The target is a bacterial protein known as Group-specific protein.

Target sequence: MNIENKMQVILDKRKKLNLNDDYGIQKSWNEIIEVLSENEENTIRYLENCSKEDLYWISEVFEDIAEIVQSKEFINCLRKLDKKFPKLEMTKDIDIAESYIENL

Starting nanobody, numbered sequentially rather than by an antibody scheme: EVQLVESGGGLVQAGGSLRLSCAASGFNISYYAMGWYRQAPGKQRVVVASIDDDGSTDYANSVKGRFTISRDNAKNTVYLQMNSLKPEDTAVYYCARTRYRVPNVFVSWGQGTQVTVSS

All structures here are computed, and each effect reflects how a model rates the predicted interface, not a measurement.

## Round 1: Position 105

Problem: What happens when Val105, in the binder's CDR3 loop, changes to Ile?

Solution: The variant comes out ahead in the prediction. Valine touches only the target's Trp29, while isoleucine, one carbon larger, also reaches Asp22 and Ile25, probably covering this helical surface more fully. Ile105 joins the running best.

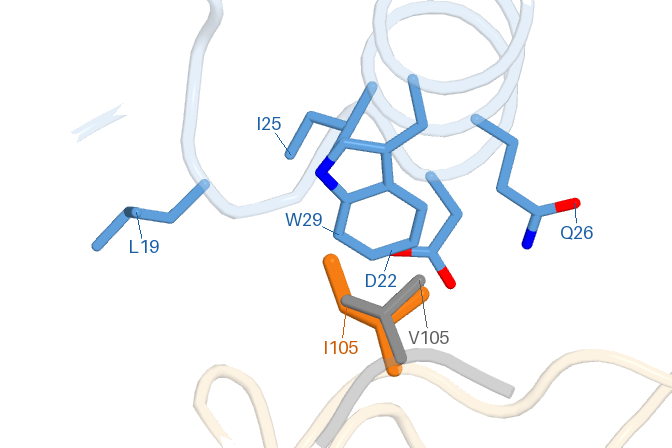
Val105 to Ile, with the old side chain in gray, the new in orange, and target residues including Asp22, Ile25 and Trp29 in blue. Each close-up shows one of several predicted models, with close polar atoms joined by dashes; some don't hold up in repeat predictions, and the text doesn't count them.

## Round 2: Position 99

Problem: How does the binder fare with Arg99 to Asn, also in CDR3?

Solution: The prediction is about level, so Arg99 stays. Arginine lies against the target's Trp29 and Val61 and forms a salt bridge with Asp64. Asparagine keeps the Trp29 contact and hydrogen-bonds to the backbone of target Glu60, which may offset the lost charge pair.

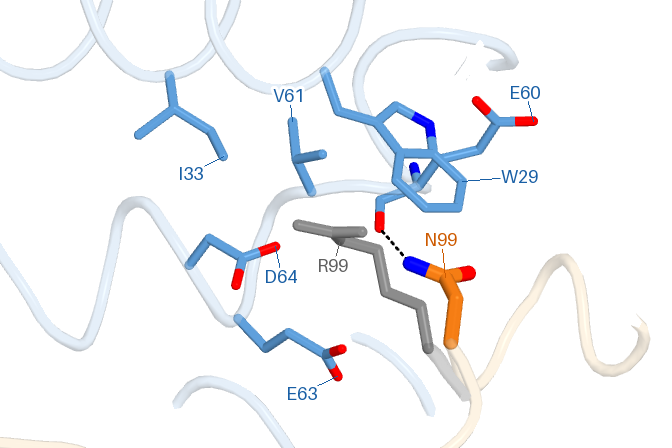
Arg99 to Asn, near target Trp29, Glu60 and Asp64.

## Round 3: Position 99

Problem: What about Arg99 to Leu at the same binder position?

Solution: Leucine comes out far behind, and the model cannot place the binder confidently. This side chain offers neither arginine's salt bridge to target Asp64 nor a hydrogen bond, suggesting that the site needs a polar group.

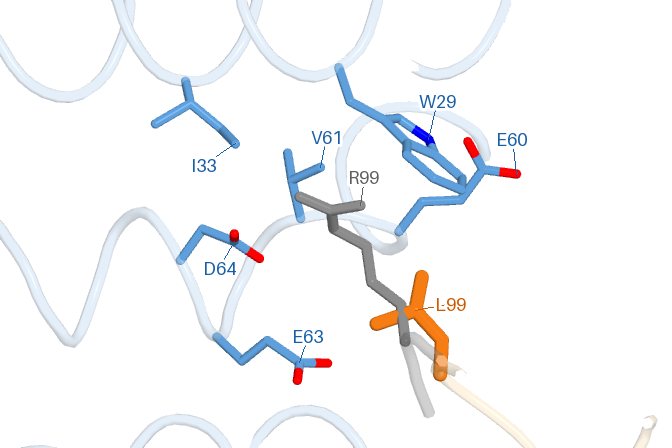
Arg99 to Leu, laid onto the earlier design's pose beside target Trp29, Val61 and Asp64.

## Round 4: Position 105

Problem: What does a much larger side chain, Ile105 to Trp, do for the binder?

Solution: It puts the design far behind in the prediction, with no reliable arrangement of the complex. Isoleucine fits against target Asp22, Ile25 and Trp29, where a double ring may be too bulky.

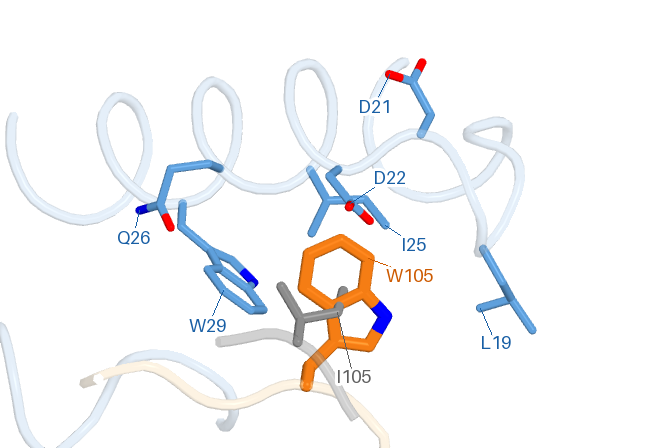
Ile105 to Trp, with target Asp22, Ile25 and Trp29.

## Round 5: Position 105

Problem: And a smaller one, Ile105 to Ala?

Solution: Alanine comes out behind. It loses target Asp22 and Ile25 and only grazes Trp29, although the binder's Val107 gains contact with that ring. A lone methyl group probably buries too little surface, and Ile105 remains.

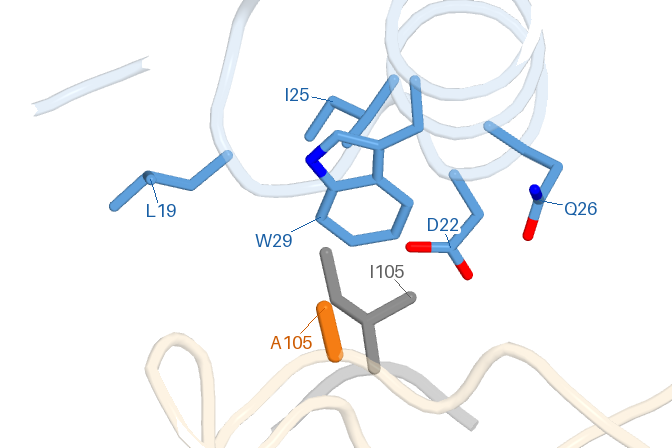
Ile105 to Ala, facing target Asp22, Ile25 and Trp29.

## Round 6: Position 102

Problem: Where does Val102 to Met, in CDR3, leave the binder?

Solution: Far behind the running best, and without a dependable predicted pose. Valine rests against target Trp29 and Glu60, in a space that may suit its compact shape better than methionine's longer chain.

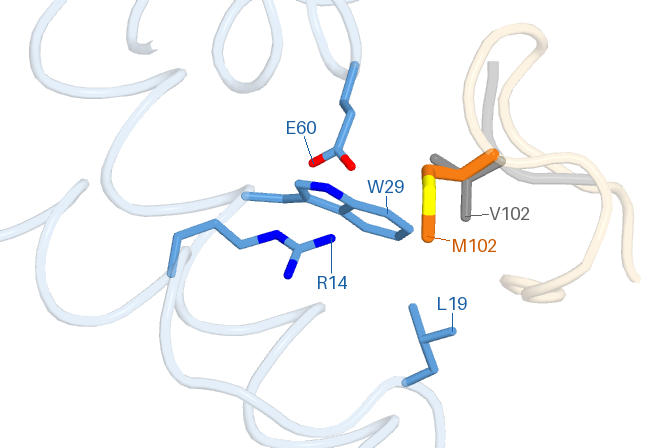
Val102 to Met, beside target Trp29 and Glu60.

## Round 7: Position 27

Problem: What follows from Phe27 to Arg in the binder's CDR1 loop?

Solution: This substitution comes out ahead in the prediction and is kept. Like phenylalanine, arginine leans on the target's Tyr100, but it adds a salt bridge to Glu67, a plausible source of the gain. Elsewhere, binder Glu1 gains a backbone hydrogen bond to target Glu67 and binder Val107 meets target Trp29, while binder Arg97 loses its links to target Glu63 and Tyr100.

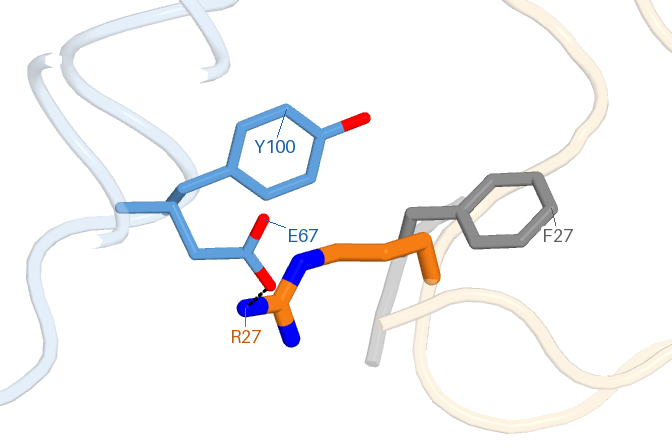
Phe27 to Arg, with target Glu67 and Tyr100.

## Round 8: Positions 99 and 101

Problem: How do Arg99 to Asn and Arg101 to Lys fare together in the binder's CDR3?

Solution: The pair finishes about even and is not adopted. Asn99 again trades the salt bridge with target Asp64 for a bond to the Glu60 backbone. Lys101 loses arginine's hydrogen bonds to the backbone of target Leu88 and Glu89, but keeps the Ser59 hydrogen bond and Asp93 salt bridge, which may matter more.

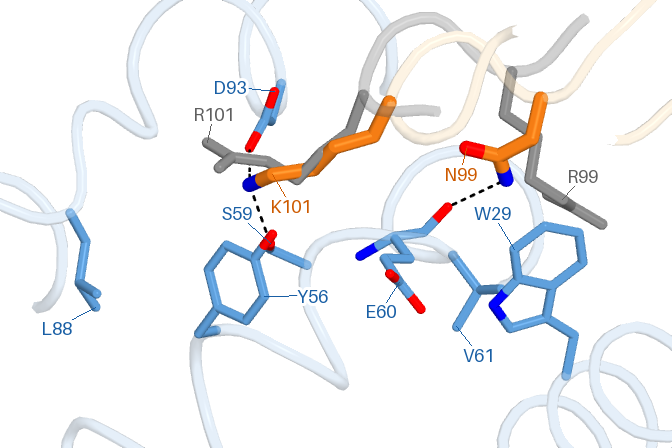
Arg99 to Asn and Arg101 to Lys, among target Trp29, Ser59, Glu60 and Asp93.

## Round 9: Positions 27 and 99

Problem: What if the binder takes both Arg27 to Val and Arg99 to Lys?

Solution: The prediction puts this variant behind. Val27 still touches target Tyr100 but cannot pair with Glu67, which also loses its bond to binder Glu1. Lys99 preserves the salt bridge to target Asp64, so position 27 is the likelier cause, though neither substitution is tested alone.

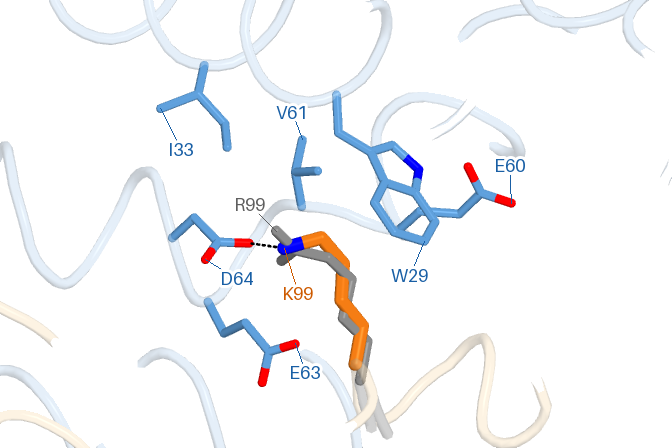
Arg99 to Lys, near target Trp29, Val61 and Asp64.

## Round 10: Positions 27 and 101

Problem: How does the binder respond to Arg27 to Lys with Arg101 to Gln?

Solution: It comes out far behind. Lys27 retains the contacts with target Glu67 and Tyr100. Neutral Gln101 still bonds to target Ser59 but loses the Asp93 salt bridge and the backbone bonds to Leu88 and Glu89. The missing charge is a reasonable suspect, although the paired change cannot prove it.

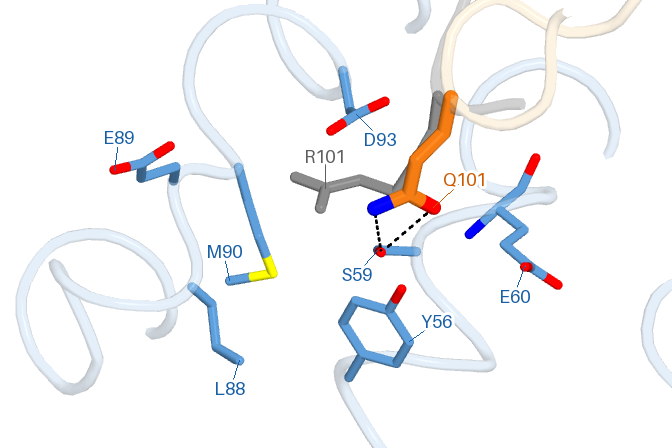
Arg101 to Gln, with target Ser59, Glu60 and Asp93.

## Round 11: Position 99

Problem: What does Arg99 to Asn do alone, now that the binder carries Arg27?

Solution: It makes little difference to the prediction, and the running best stands. Asparagine touches target Trp29 and Glu63 and hydrogen-bonds to Asp64 and the Glu60 backbone, apparently a fair exchange for arginine's salt bridge.

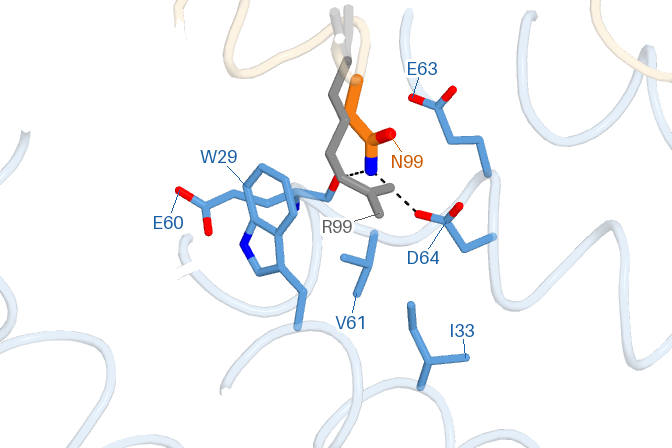
Arg99 to Asn, beside target Trp29, Glu60, Glu63 and Asp64.

## Round 12: Position 101

Problem: What is the effect of the binder's Arg101 to Lys by itself?

Solution: The two designs roughly tie, so Arg101 stays. Lysine gives up the backbone bonds to target Leu88 and Glu89, adds contact with Tyr56, and holds on to Ser59 and Asp93. This supports the idea that positive charge matters more here than arginine's exact shape.

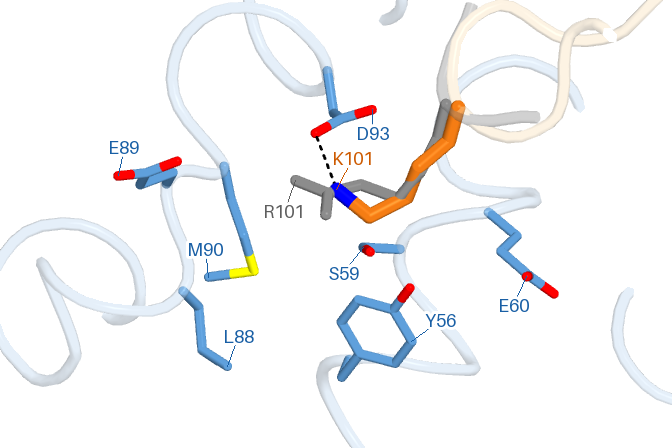
Arg101 to Lys, near target Tyr56, Ser59 and Asp93.

## Round 13: Position 99

Problem: How does a binder with Arg99 to Ile compare?

Solution: It lands far behind, with no trustworthy placement on the target. Like leucine, isoleucine cannot replace the polar contact with target Asp64, so a greasy side chain beside Trp29 seems insufficient here.

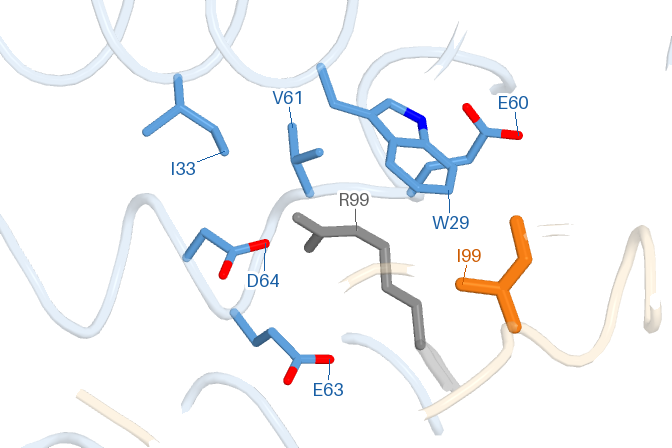
Arg99 to Ile, with target Trp29, Glu60 and Asp64.

## Round 14: Positions 27 and 99

Problem: What comes of combining Arg27 to Phe and Arg99 to Gly in the binder?

Solution: The combination comes out far behind, and its pose is uncertain. It removes the side chains that pair with target Glu67 and Asp64. Earlier designs dock with Phe27, so glycine, flexible and lacking a side chain, probably adds to the cost of undoing round 7.

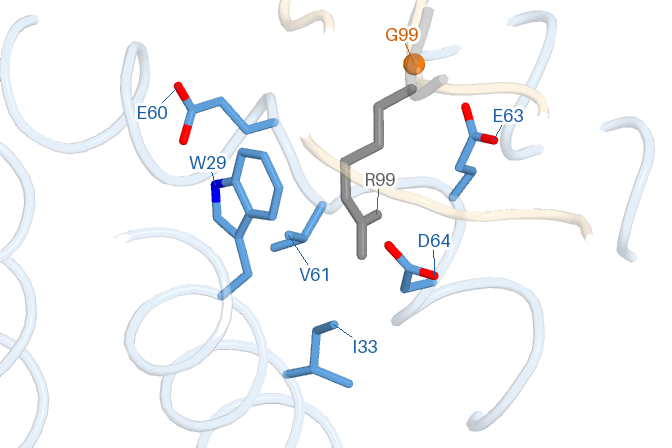
Arg99 to Gly, near target Trp29 and Asp64.

## Round 15: Position 32

Problem: What does Tyr32 to Leu do in the binder's CDR1?

Solution: Leucine falls behind in the prediction. Tyrosine lies against target Glu63 and hydrogen-bonds to it and to target Tyr100. Leucine makes no lasting contact, presumably because it lacks both the reach and the hydroxyl.

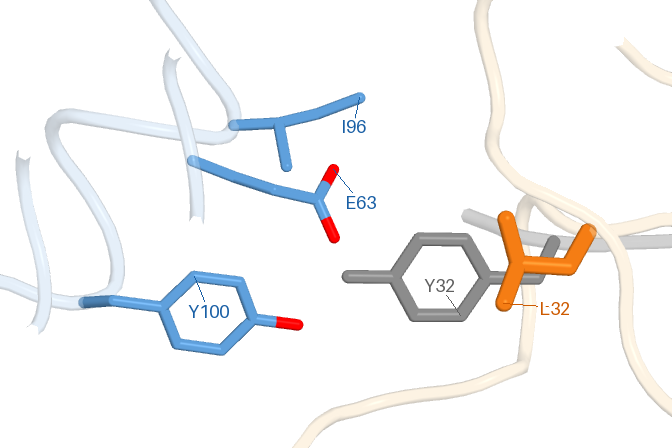
Tyr32 to Leu, with target Glu63, Ile96 and Tyr100.

## Round 16: Positions 31 and 99

Problem: How does the binder fare with Tyr31 to Phe in CDR1 plus Arg99 to Asn?

Solution: The pair comes out ahead, and both enter the running best. Tyr31 touches target Ile96, whereas Phe31 also meets target Lys92 and Tyr100. Asn99 bonds to the target's Glu60 backbone, while binder Arg97 takes over the salt bridge to Asp64. Since Asn99 alone is level in round 11, the gain points to Phe31, whose ring may settle more closely without a hydroxyl.

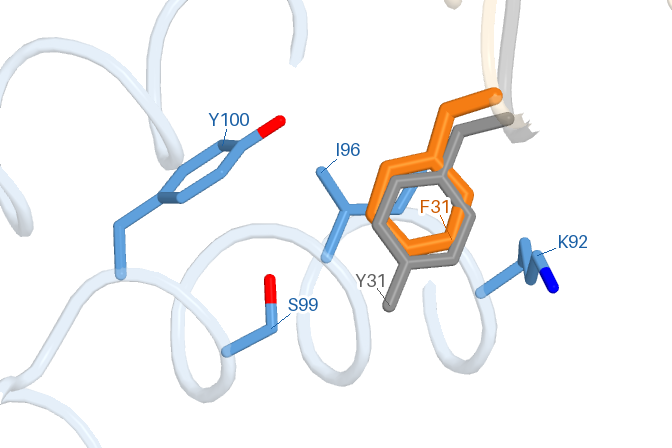
Tyr31 to Phe, beside target Lys92, Ile96 and Tyr100.

## Round 17: Position 105

Problem: What happens with Ile105 to His in this updated binder?

Solution: Histidine comes out far behind in the prediction. It keeps isoleucine's contacts with target Asp22 and Trp29, adds Ile25 and hydrogen-bonds to Asp22, so the local contacts do not explain the drop. Distant losses may contribute: binder Phe31 leaves target Lys92, and binder Arg97 loses its salt bridge to target Asp64, which bonds to binder Asn99 instead.

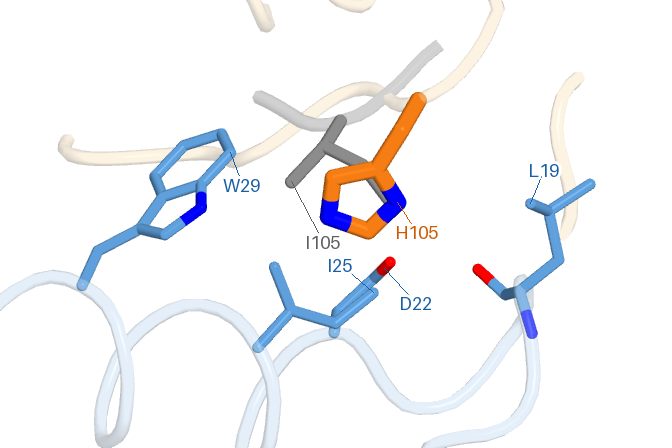
Ile105 to His, facing target Asp22, Ile25 and Trp29.

## Round 18: Position 97

Problem: Where does Arg97 to Ala, early in CDR3, put the binder?

Solution: Far behind, with no convincing modelled complex. Alanine removes the salt bridge to target Asp64. Because its target contacts come and go in earlier rounds, Arg97 may also support the loop's shape.

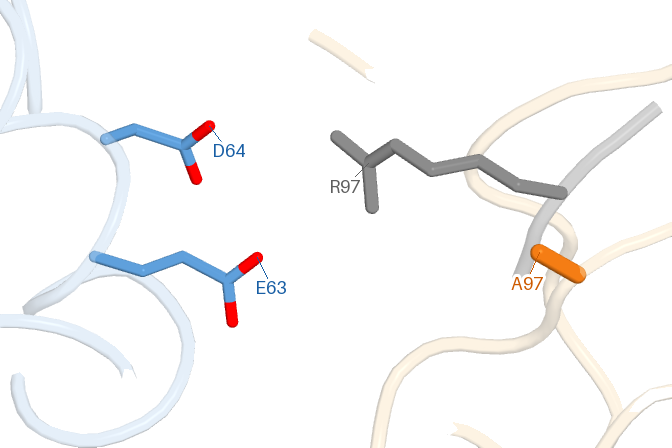
Arg97 to Ala, with target Glu63 and Asp64.

## Round 19: Positions 31 and 97

Problem: What results from the binder substitutions Phe31 to Thr and Arg97 to Tyr?

Solution: The variant comes out far behind, and the model finds no secure pose. It gives up the ring against target Lys92, Ile96 and Tyr100, along with the charge paired with Asp64. Either loss could be responsible.

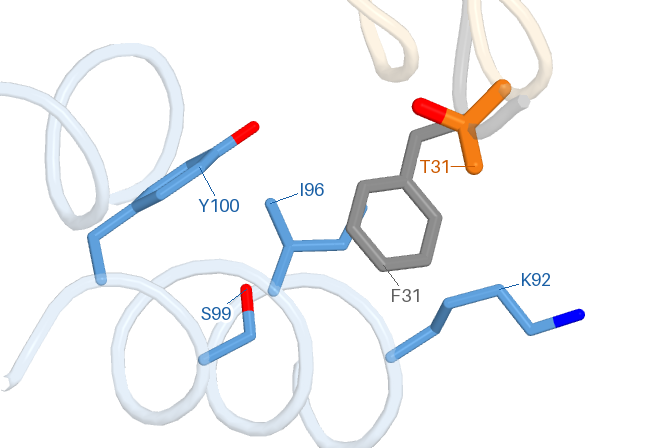
Phe31 to Thr, near target Lys92, Ile96 and Tyr100.

## What the predictions favor

The overall best is the design from round 16, carrying Phe27 to Arg, Tyr31 to Phe, Arg99 to Asn and Val105 to Ile. It comes out far ahead of the start, with moderate confidence in its predicted interface.

Final sequence: EVQLVESGGGLVQAGGSLRLSCAASGRNISFYAMGWYRQAPGKQRVVVASIDDDGSTDYANSVKGRFTISRDNAKNTVYLQMNSLKPEDTAVYYCARTNYRVPNIFVSWGQGTQVTVSS

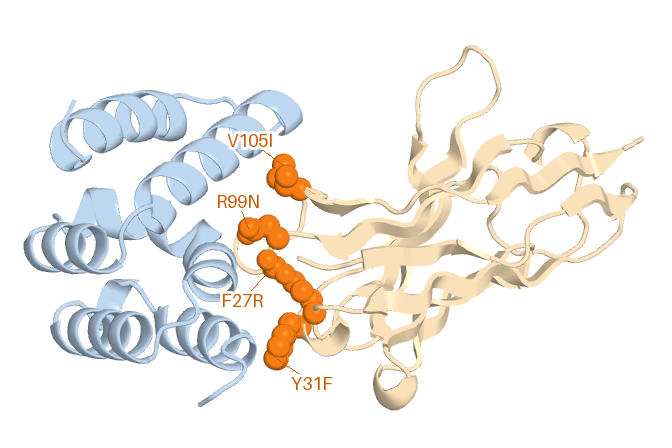
The final complex, with the target in pale blue, the binder in pale orange and side chains that differ from the start as orange spheres.

The predictions favor positive charge facing the target's acidic residues. In the final model, binder Arg27 pairs with target Glu63, Asp64 and Glu67, binder Arg97 with Asp64, and binder Arg101 with Asp93. Lysine serves about equally well at 101.

They also favor two areas of packing. Binder Val102, Ile105 and Val107 gather compact aliphatic side chains around target Trp29. The binder's Phe31 and Tyr100 lay aromatic rings on target Lys92 and Ile96, while binder Tyr32 adds hydrogen bonds to target Glu63 and Tyr100. Binder position 99 appears to need a polar side chain, with asparagine and arginine comparable.

In the binder, the predictions argue against leucine, isoleucine and probably glycine at 99, methionine at 102, alanine or the rings of histidine and tryptophan at 105, leucine at 32, and giving up the positive charge at 27, 97 or probably 101.